Scientist: The site on this ArnR1-like winged helix-turn-helix domain-containing protein from Nitrososphaerota mixes oily side chains with charged ones. How can a minibinder cover such a surface without paying too much to strip water from the charges?

The target is MSSSQSHRDRIYIVRDIIMKLVEYGQLNQTALVSYCGLNLKKHRNIFDKMELNGLIIKTEKSLGKRTVTVYSASQKGLEFCRTIVEPYEKLFPRSPDSNGNNIISLVDPHEYD

The starting binder is SELAPALRLALAFIRELKRRGVSPESIREFYYLMLFHQGGLIDEEEAEEWVEELPEEDRALVRERLEILRQ

The two are predicted to dock like this:
């Protein structure tokens, strides 16, 4: 029960990371953690896999004598959000319904055909 | 663009899983696993670990559908 809610939150974290990179153009890891509310102990694996699969792009920039690492969204990352995450939100909307309860709802797929 | 056809197939699989009495929670986990697996965000070993967390009666049906999507 709680694990399915945790996995759903990861989908939204993927969306949030990509959308913040679109909004700001480039961000370092510290800014991403802050803006997206990341818990790197919990979210490190998915963050690394986003880079590995090319959903975000890691770039090293020279700034005088030091190198800084920044991230940006890729075209593949944007496509993943539009194609995968948006339909998921329509099928499994979060329905708190006033009481703050997480109500697990399953929208009938037939209504979207 | 490859993701949209996979999504349509997954919706058909969700309809079938629901018809066969798979629990709503397992159907939601299937959809999540399908999206992340097709997007490369989880590997085959990690997906199997998540399937093993499902109620025993749902595992075989969910696993079968995930394997079809891989092919």
């Amino acid at each position: 029960m709680s694990s399915s809610q945790s996995h759903r939150d990861r989908i939204y974290i993927v969306r949030d990371i990509i959308m913040k990179l679109v909004e700001y153009g480039q961000l370092n890891q510290t800014a991403l953690v802050s803006y997206c509310g990341l818990n790197l102990k919990k979210h490190r694996n998915i963050f690394d896999k986003m880079e590995l699969n090319g959903l975000i792009i890691k770039t090293e920039k020279s700034l005088g004598k030091r190198t800084v690492t920044v991230y940006s969204a890729s075209q593949k990352g944007l496509e993943f959000c539009r194609t995968i995450v948006e339909p998921y939100e329509k099928l499994f909307p979060r329905s708190p319904d006033s009481n703050g309860n997480n109500i697990i709802s399953l929208v009938d797929p037939h209504e979207y055909d | 663009s490859e993701l949209a056809p996979a999504l349509r197939l997954a919706l058909a699989f969700i309809r079938e899983l629901k018809r066969r009495g798979v629990s709503p929670e397992s159907i939601r986990e299937f959809y999540y696993l399908m999206l992340f697996h097709q997007g490369g965000l989880i590997d085959e070993e990690e997906a199997e670990e998540w399937v093993e967390e499902l109620p025993e009666e749902d595992r075989a049906l969910v696993r079968e559908r995930l394997e079809i999507l891989r092919q």

Colleague: We can compare variants against the template, meaning the best design so far. Every structure and effect on binding here comes from computation, with no experiment behind it. The starting design is the first template, and its placement on the target is uncertain.

Scientist: What does Y31->S do in the binder's second helix?

Colleague: Predicted binding stays about the same. The small serine rests against target F92, but the tyrosine has no reliable placement for comparison. The template stays.

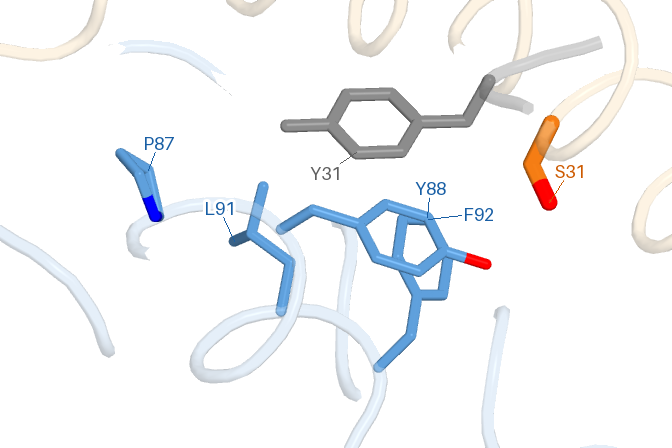
Y31->S near target Y88, L91 and F92, with the old side chain gray, the new one orange and target residues blue. In every panel, a dashed line is a polar contact in that particular model; the discussion ignores those that don't recur across predictions.

Scientist: And E46->R, in the third helix?

Colleague: That is predicted to weaken binding, so glutamate stays. The replacement turns a negative charge positive, which could be unwelcome near basic target residues. Neither design docks clearly enough to confirm that.

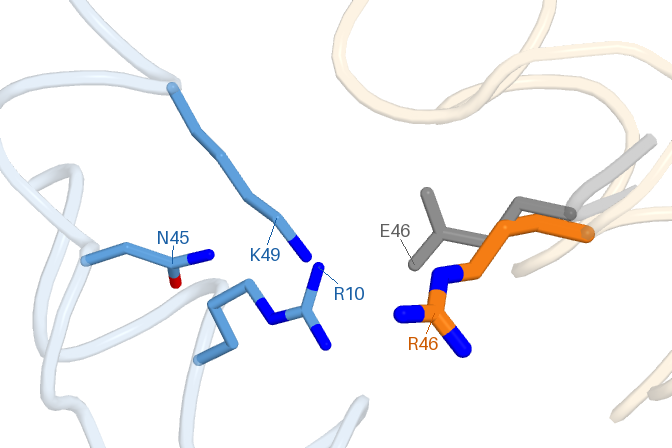
E46->R with target R10, N45 and K49.

Scientist: What about E25->L + Y32->S, both in the second helix?

Colleague: This variant is a poorer predicted binder and is set aside. It removes a charge and an aromatic ring together. With the binding arrangement unresolved before and after, neither loss can be singled out.

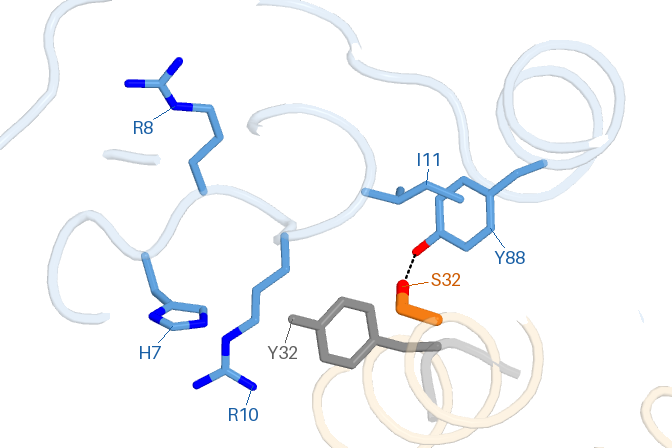
Y32->S with target H7, R8, R10, I11 and Y88.

Scientist: How does Y31->F compare?

Colleague: It leaves predicted binding essentially unchanged, and the template stands. Phenylalanine keeps the ring and drops the hydroxyl, but neither complex is defined well enough to show what those groups touch.

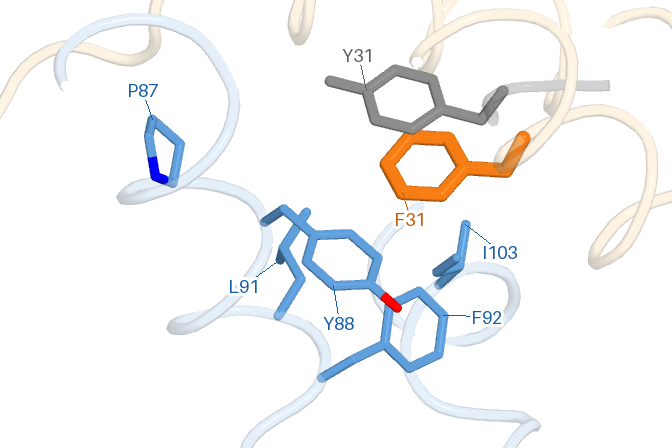
Y31->F with target P87, Y88, L91 and F92.

Scientist: What happens with E29->K in the second helix?

Colleague: The variant is expected to bind about as well as the template, so it isn't adopted. The charge reverses, yet the docking remains uncertain and offers no explanation.

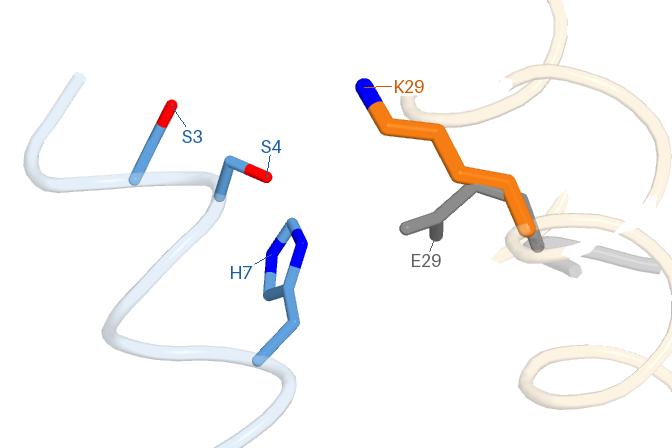
E29->K with target S3, S4 and H7.

Scientist: And E25->D?

Colleague: There is no appreciable change in predicted binding. Aspartate holds the same charge on a shorter side chain. No dependable contacts can be assigned to either residue, and glutamate remains.

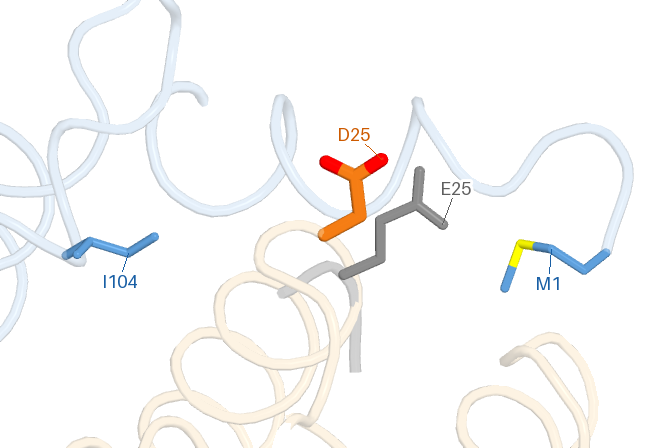
E25->D with target M1 and I104.

Scientist: Take R15->N + E25->Y, spanning the first and second helices.

Colleague: Predicted binding is about level with the template, which stays. The asparagine grazes target L106 and V107, while the tyrosine just reaches target R8. Such light contacts probably offer little, though the old ones are unknown.

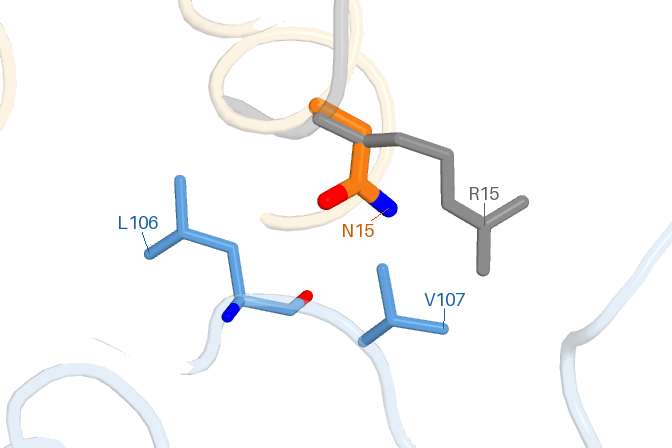
R15->N near target L106 and V107, with the old binder laid onto the new pose.

Scientist: What about S1->D + Y32->Q?

Colleague: This is a comparable predicted binder, and neither replacement carries forward. The aspartate, in the binder's opening loop, finds no lasting partner. The glutamine lies against target D9 and Y88 and hydrogen-bonds to the backbone of target R10 and I11. Those plausible contacts bring no evident advantage over the poorly placed template.

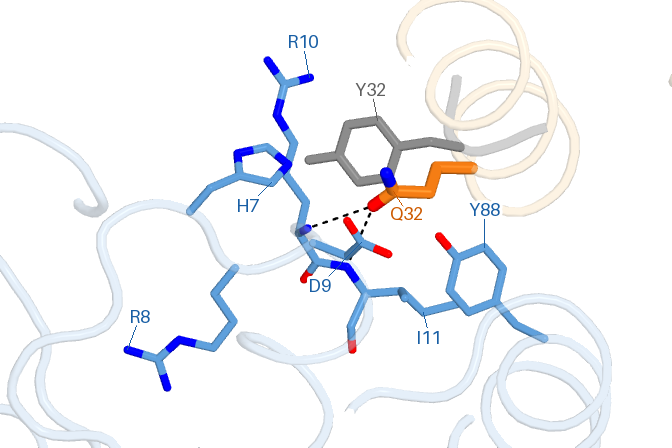
Y32->Q with target D9, R10, I11 and Y88.

Scientist: What does L3->F do in the first helix?

Colleague: It is predicted to strengthen binding greatly, and this variant becomes the template. Where the leucine design has no settled position, the phenylalanine nestles against target K76, E79, F80, T83 and I84. A broad, rigid ring probably fills this helical surface better, meeting both the hydrophobic residues and the carbon portions of their polar neighbours.

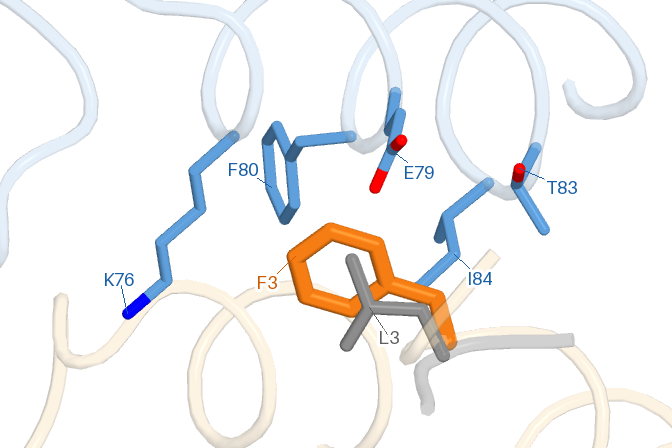
L3->F with target K76, E79, F80, T83 and I84.

Scientist: On that template, how does R28->V + F36->H fare in the second helix?

Colleague: It is expected to be a weaker binder, so both are dropped. The arginine hydrogen-bonds to target S4 and touches F92, whereas valine meets target I104. The phenylalanine lies against target R10, I11 and I46, while histidine exchanges I46 for H7. Binder Y32 also loses target I11, although binder K18 gains target L106. Poorer coverage of the oily surface around target I11 and I46 may contribute, but the replacements aren't separated.

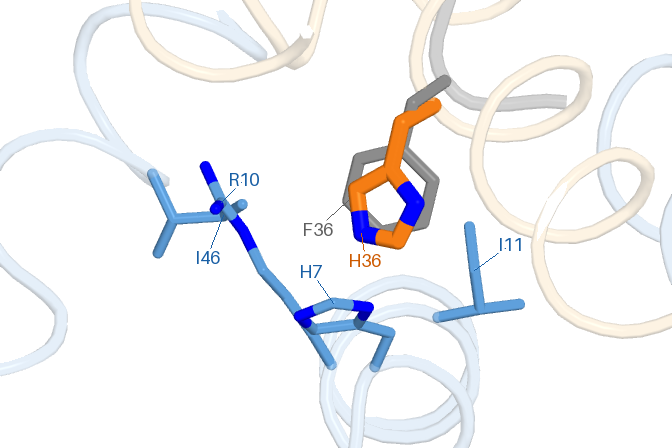
F36->H with target H7, R10, I11 and I46.

Scientist: And Y31->M + E46->D?

Colleague: That is a much poorer predicted binder, and the template holds. Methionine still touches target Y88, L91 and F92, but lacks the tyrosine's hydrogen bond to the backbone of target I84. Glutamate forms salt bridges with target R10 and K49, while the shorter aspartate reaches only K49. Either loss could matter. Since serine and phenylalanine at binder position 31 make little difference in the starting design, I wouldn't blame the tyrosine's removal alone.

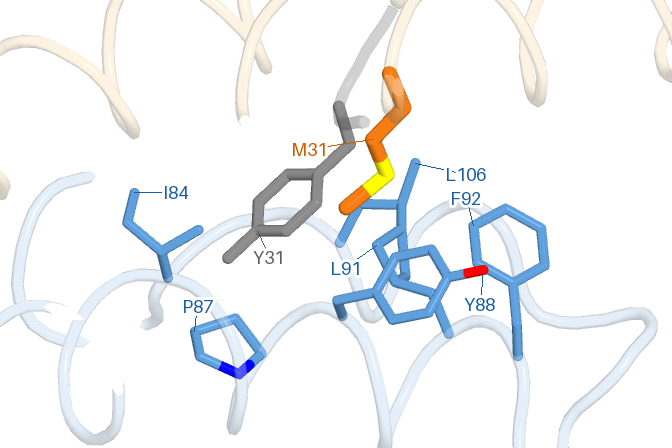
Y31->M with target I84, Y88, L91 and F92.

Scientist: What comes of W50->Y in the third helix?

Colleague: The variant is expected to be a far stronger binder and becomes the template, keeping F3. Local contacts don't explain it: tryptophan touches target H7 and R10 and hydrogen-bonds to H7, while tyrosine simply rests against H7. Elsewhere, binder L7 gains target P87, binder E25 forms a salt bridge with target R8, and binder R28 lies against that same arginine. Other contacts disappear, including those between binder Y32 and target Y88. The smaller ring may let the whole interface settle differently.

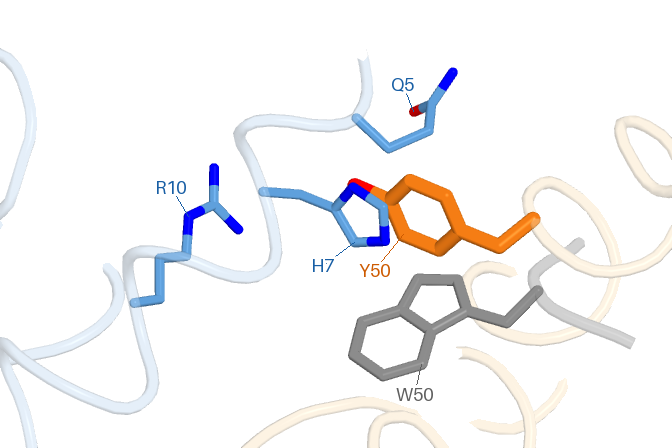
W50->Y with target Q5, H7 and R10.

Scientist: How about I27->D in the second helix?

Colleague: It is predicted to weaken binding sharply, so isoleucine stays. That side chain sits against target F92, and with aspartate the binder no longer has a reliable placement. A short, charged group is probably a poor partner for the nonpolar ring, and it may also destabilize the binder's helix.

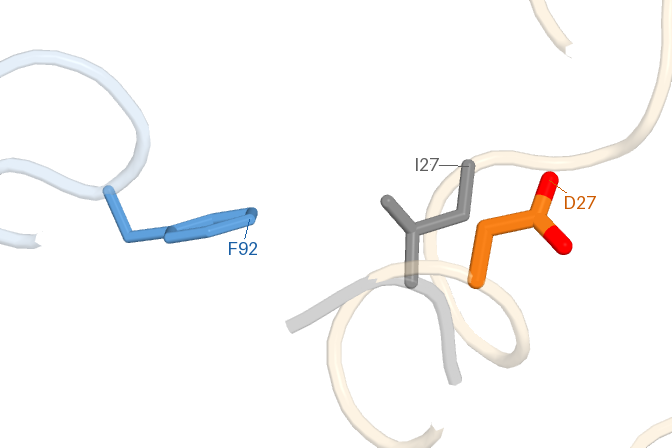
I27->D near target F92, with the variant laid onto the earlier design's pose.

Scientist: What about E2->P + L35->A, in the opening loop and second helix?

Colleague: This is a better predicted binder and the new template. The glutamate touches target K76 but sits near the like charge of target E79. Proline rests against E79 without that repulsion, and binder S1 gains a hydrogen bond to it. Meanwhile, leucine contacts target I11, F80, I84 and V85, whereas alanine only brushes I11, F80 and I84. Charge relief may outweigh lost packing, or alanine may ease crowding. The credit belongs to the pair.

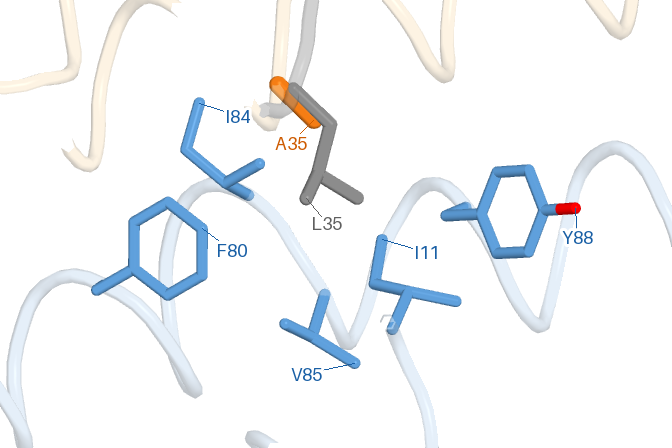
L35->A with target I11, F80, I84 and V85.

Scientist: And H37->G, in the second helix?

Colleague: Predicted binding hardly moves, and the template keeps histidine. Neither residue makes a persistent contact with the target, which may explain why even flexible glycine is tolerated.

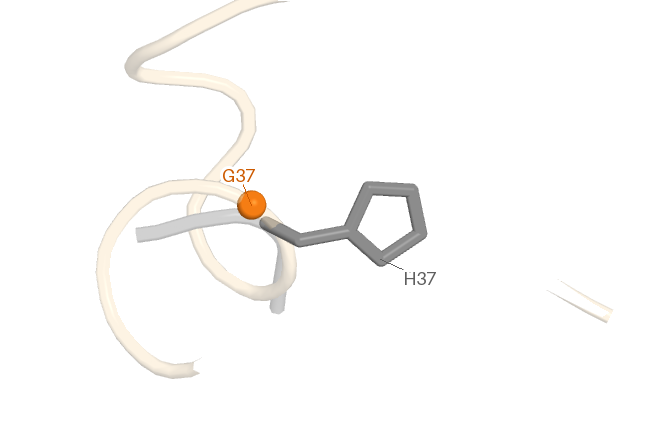
H37->G, with no target residue close enough to be drawn.

Scientist: What does L41->E do in the loop after that helix?

Colleague: It makes a far poorer predicted binder and is not kept. Leucine sits among target V14, I46, K49, M50 and L55, a largely hydrophobic patch. Glutamate touches target N53 instead. The binder shifts, and its distant S1 and P2 lose contacts with target T83 and E79, respectively. New contacts, including a salt bridge from binder R28 to target D9, apparently don't compensate. The likely difficulty is burying a charge in an oily site.

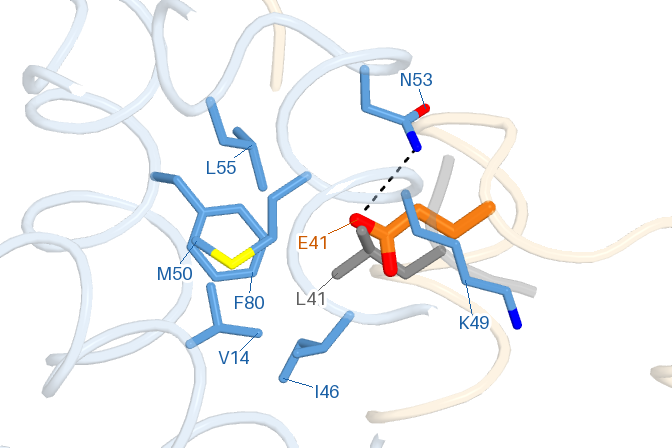
L41->E with target V14, I46, K49, M50, N53 and L55.

Scientist: How does E25->R + A35->T turn out?

Colleague: Together they are predicted to weaken binding considerably, leaving the template unchanged. The glutamate's salt bridge with target R8 disappears, and arginine only skims target M1 and S4. Binder E29 loses its bridge to target R8 too. Threonine presses against target I84, which alanine touches lightly, while binder M34 loses contact with it. Both lost charge pairing and a beta-branched residue in a helix are plausible causes, and this variant cannot distinguish them.

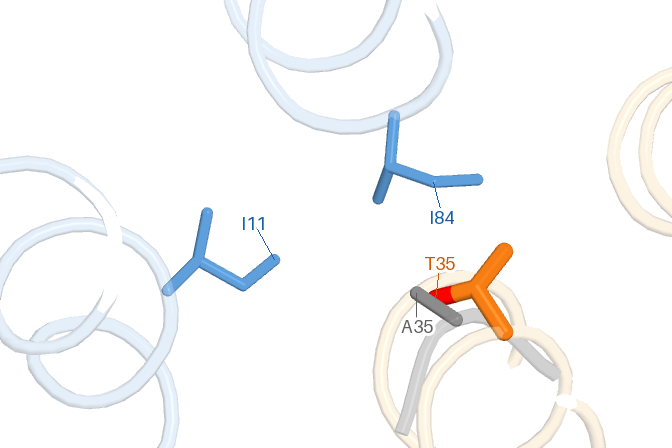
A35->T with target I11 and I84.

Scientist: Which design comes out best overall?

Colleague: The one carrying E2->P + L3->F + L35->A + W50->Y. It is expected to be a far stronger binder than the start, and its interface is modelled with confidence.

Its sequence is SPFAPALRLALAFIRELKRRGVSPESIREFYYLMAFHQGGLIDEEEAEEYVEELPEEDRALVRERLEILRQ

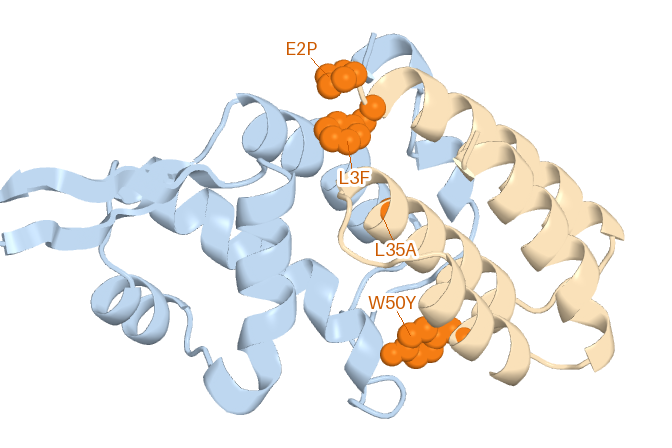
The whole final complex, with the target pale blue, the binder pale orange and side chains that differ from the start as orange spheres.

Scientist: So what does this target want from a binder?

Colleague: The predictions favor hydrophobic anchors, with the clearest evidence at binder positions 3, 27 and 41. These take phenylalanine against target F80 and I84, isoleucine against target F92, and leucine in the patch around target I46 and M50. At binder position 50, beside target H7, tyrosine is preferred to tryptophan.

Binder Y31, Y32 and F36 add aromatic contacts, the tyrosines also hydrogen-bonding to the target backbone, though their individual importance is less certain. Acidic residues complement the basic surface: binder E25 and E29 pair with target R8, and binder E46 with target R10 and K49. Proline at binder position 2 and alanine at 35 are favored as a combination.

The predictions argue against acidic residues at binder positions 27 and 41 and against arginine at 46. More tentatively, they favor preserving the salt bridges and keeping negative charge away from target E79.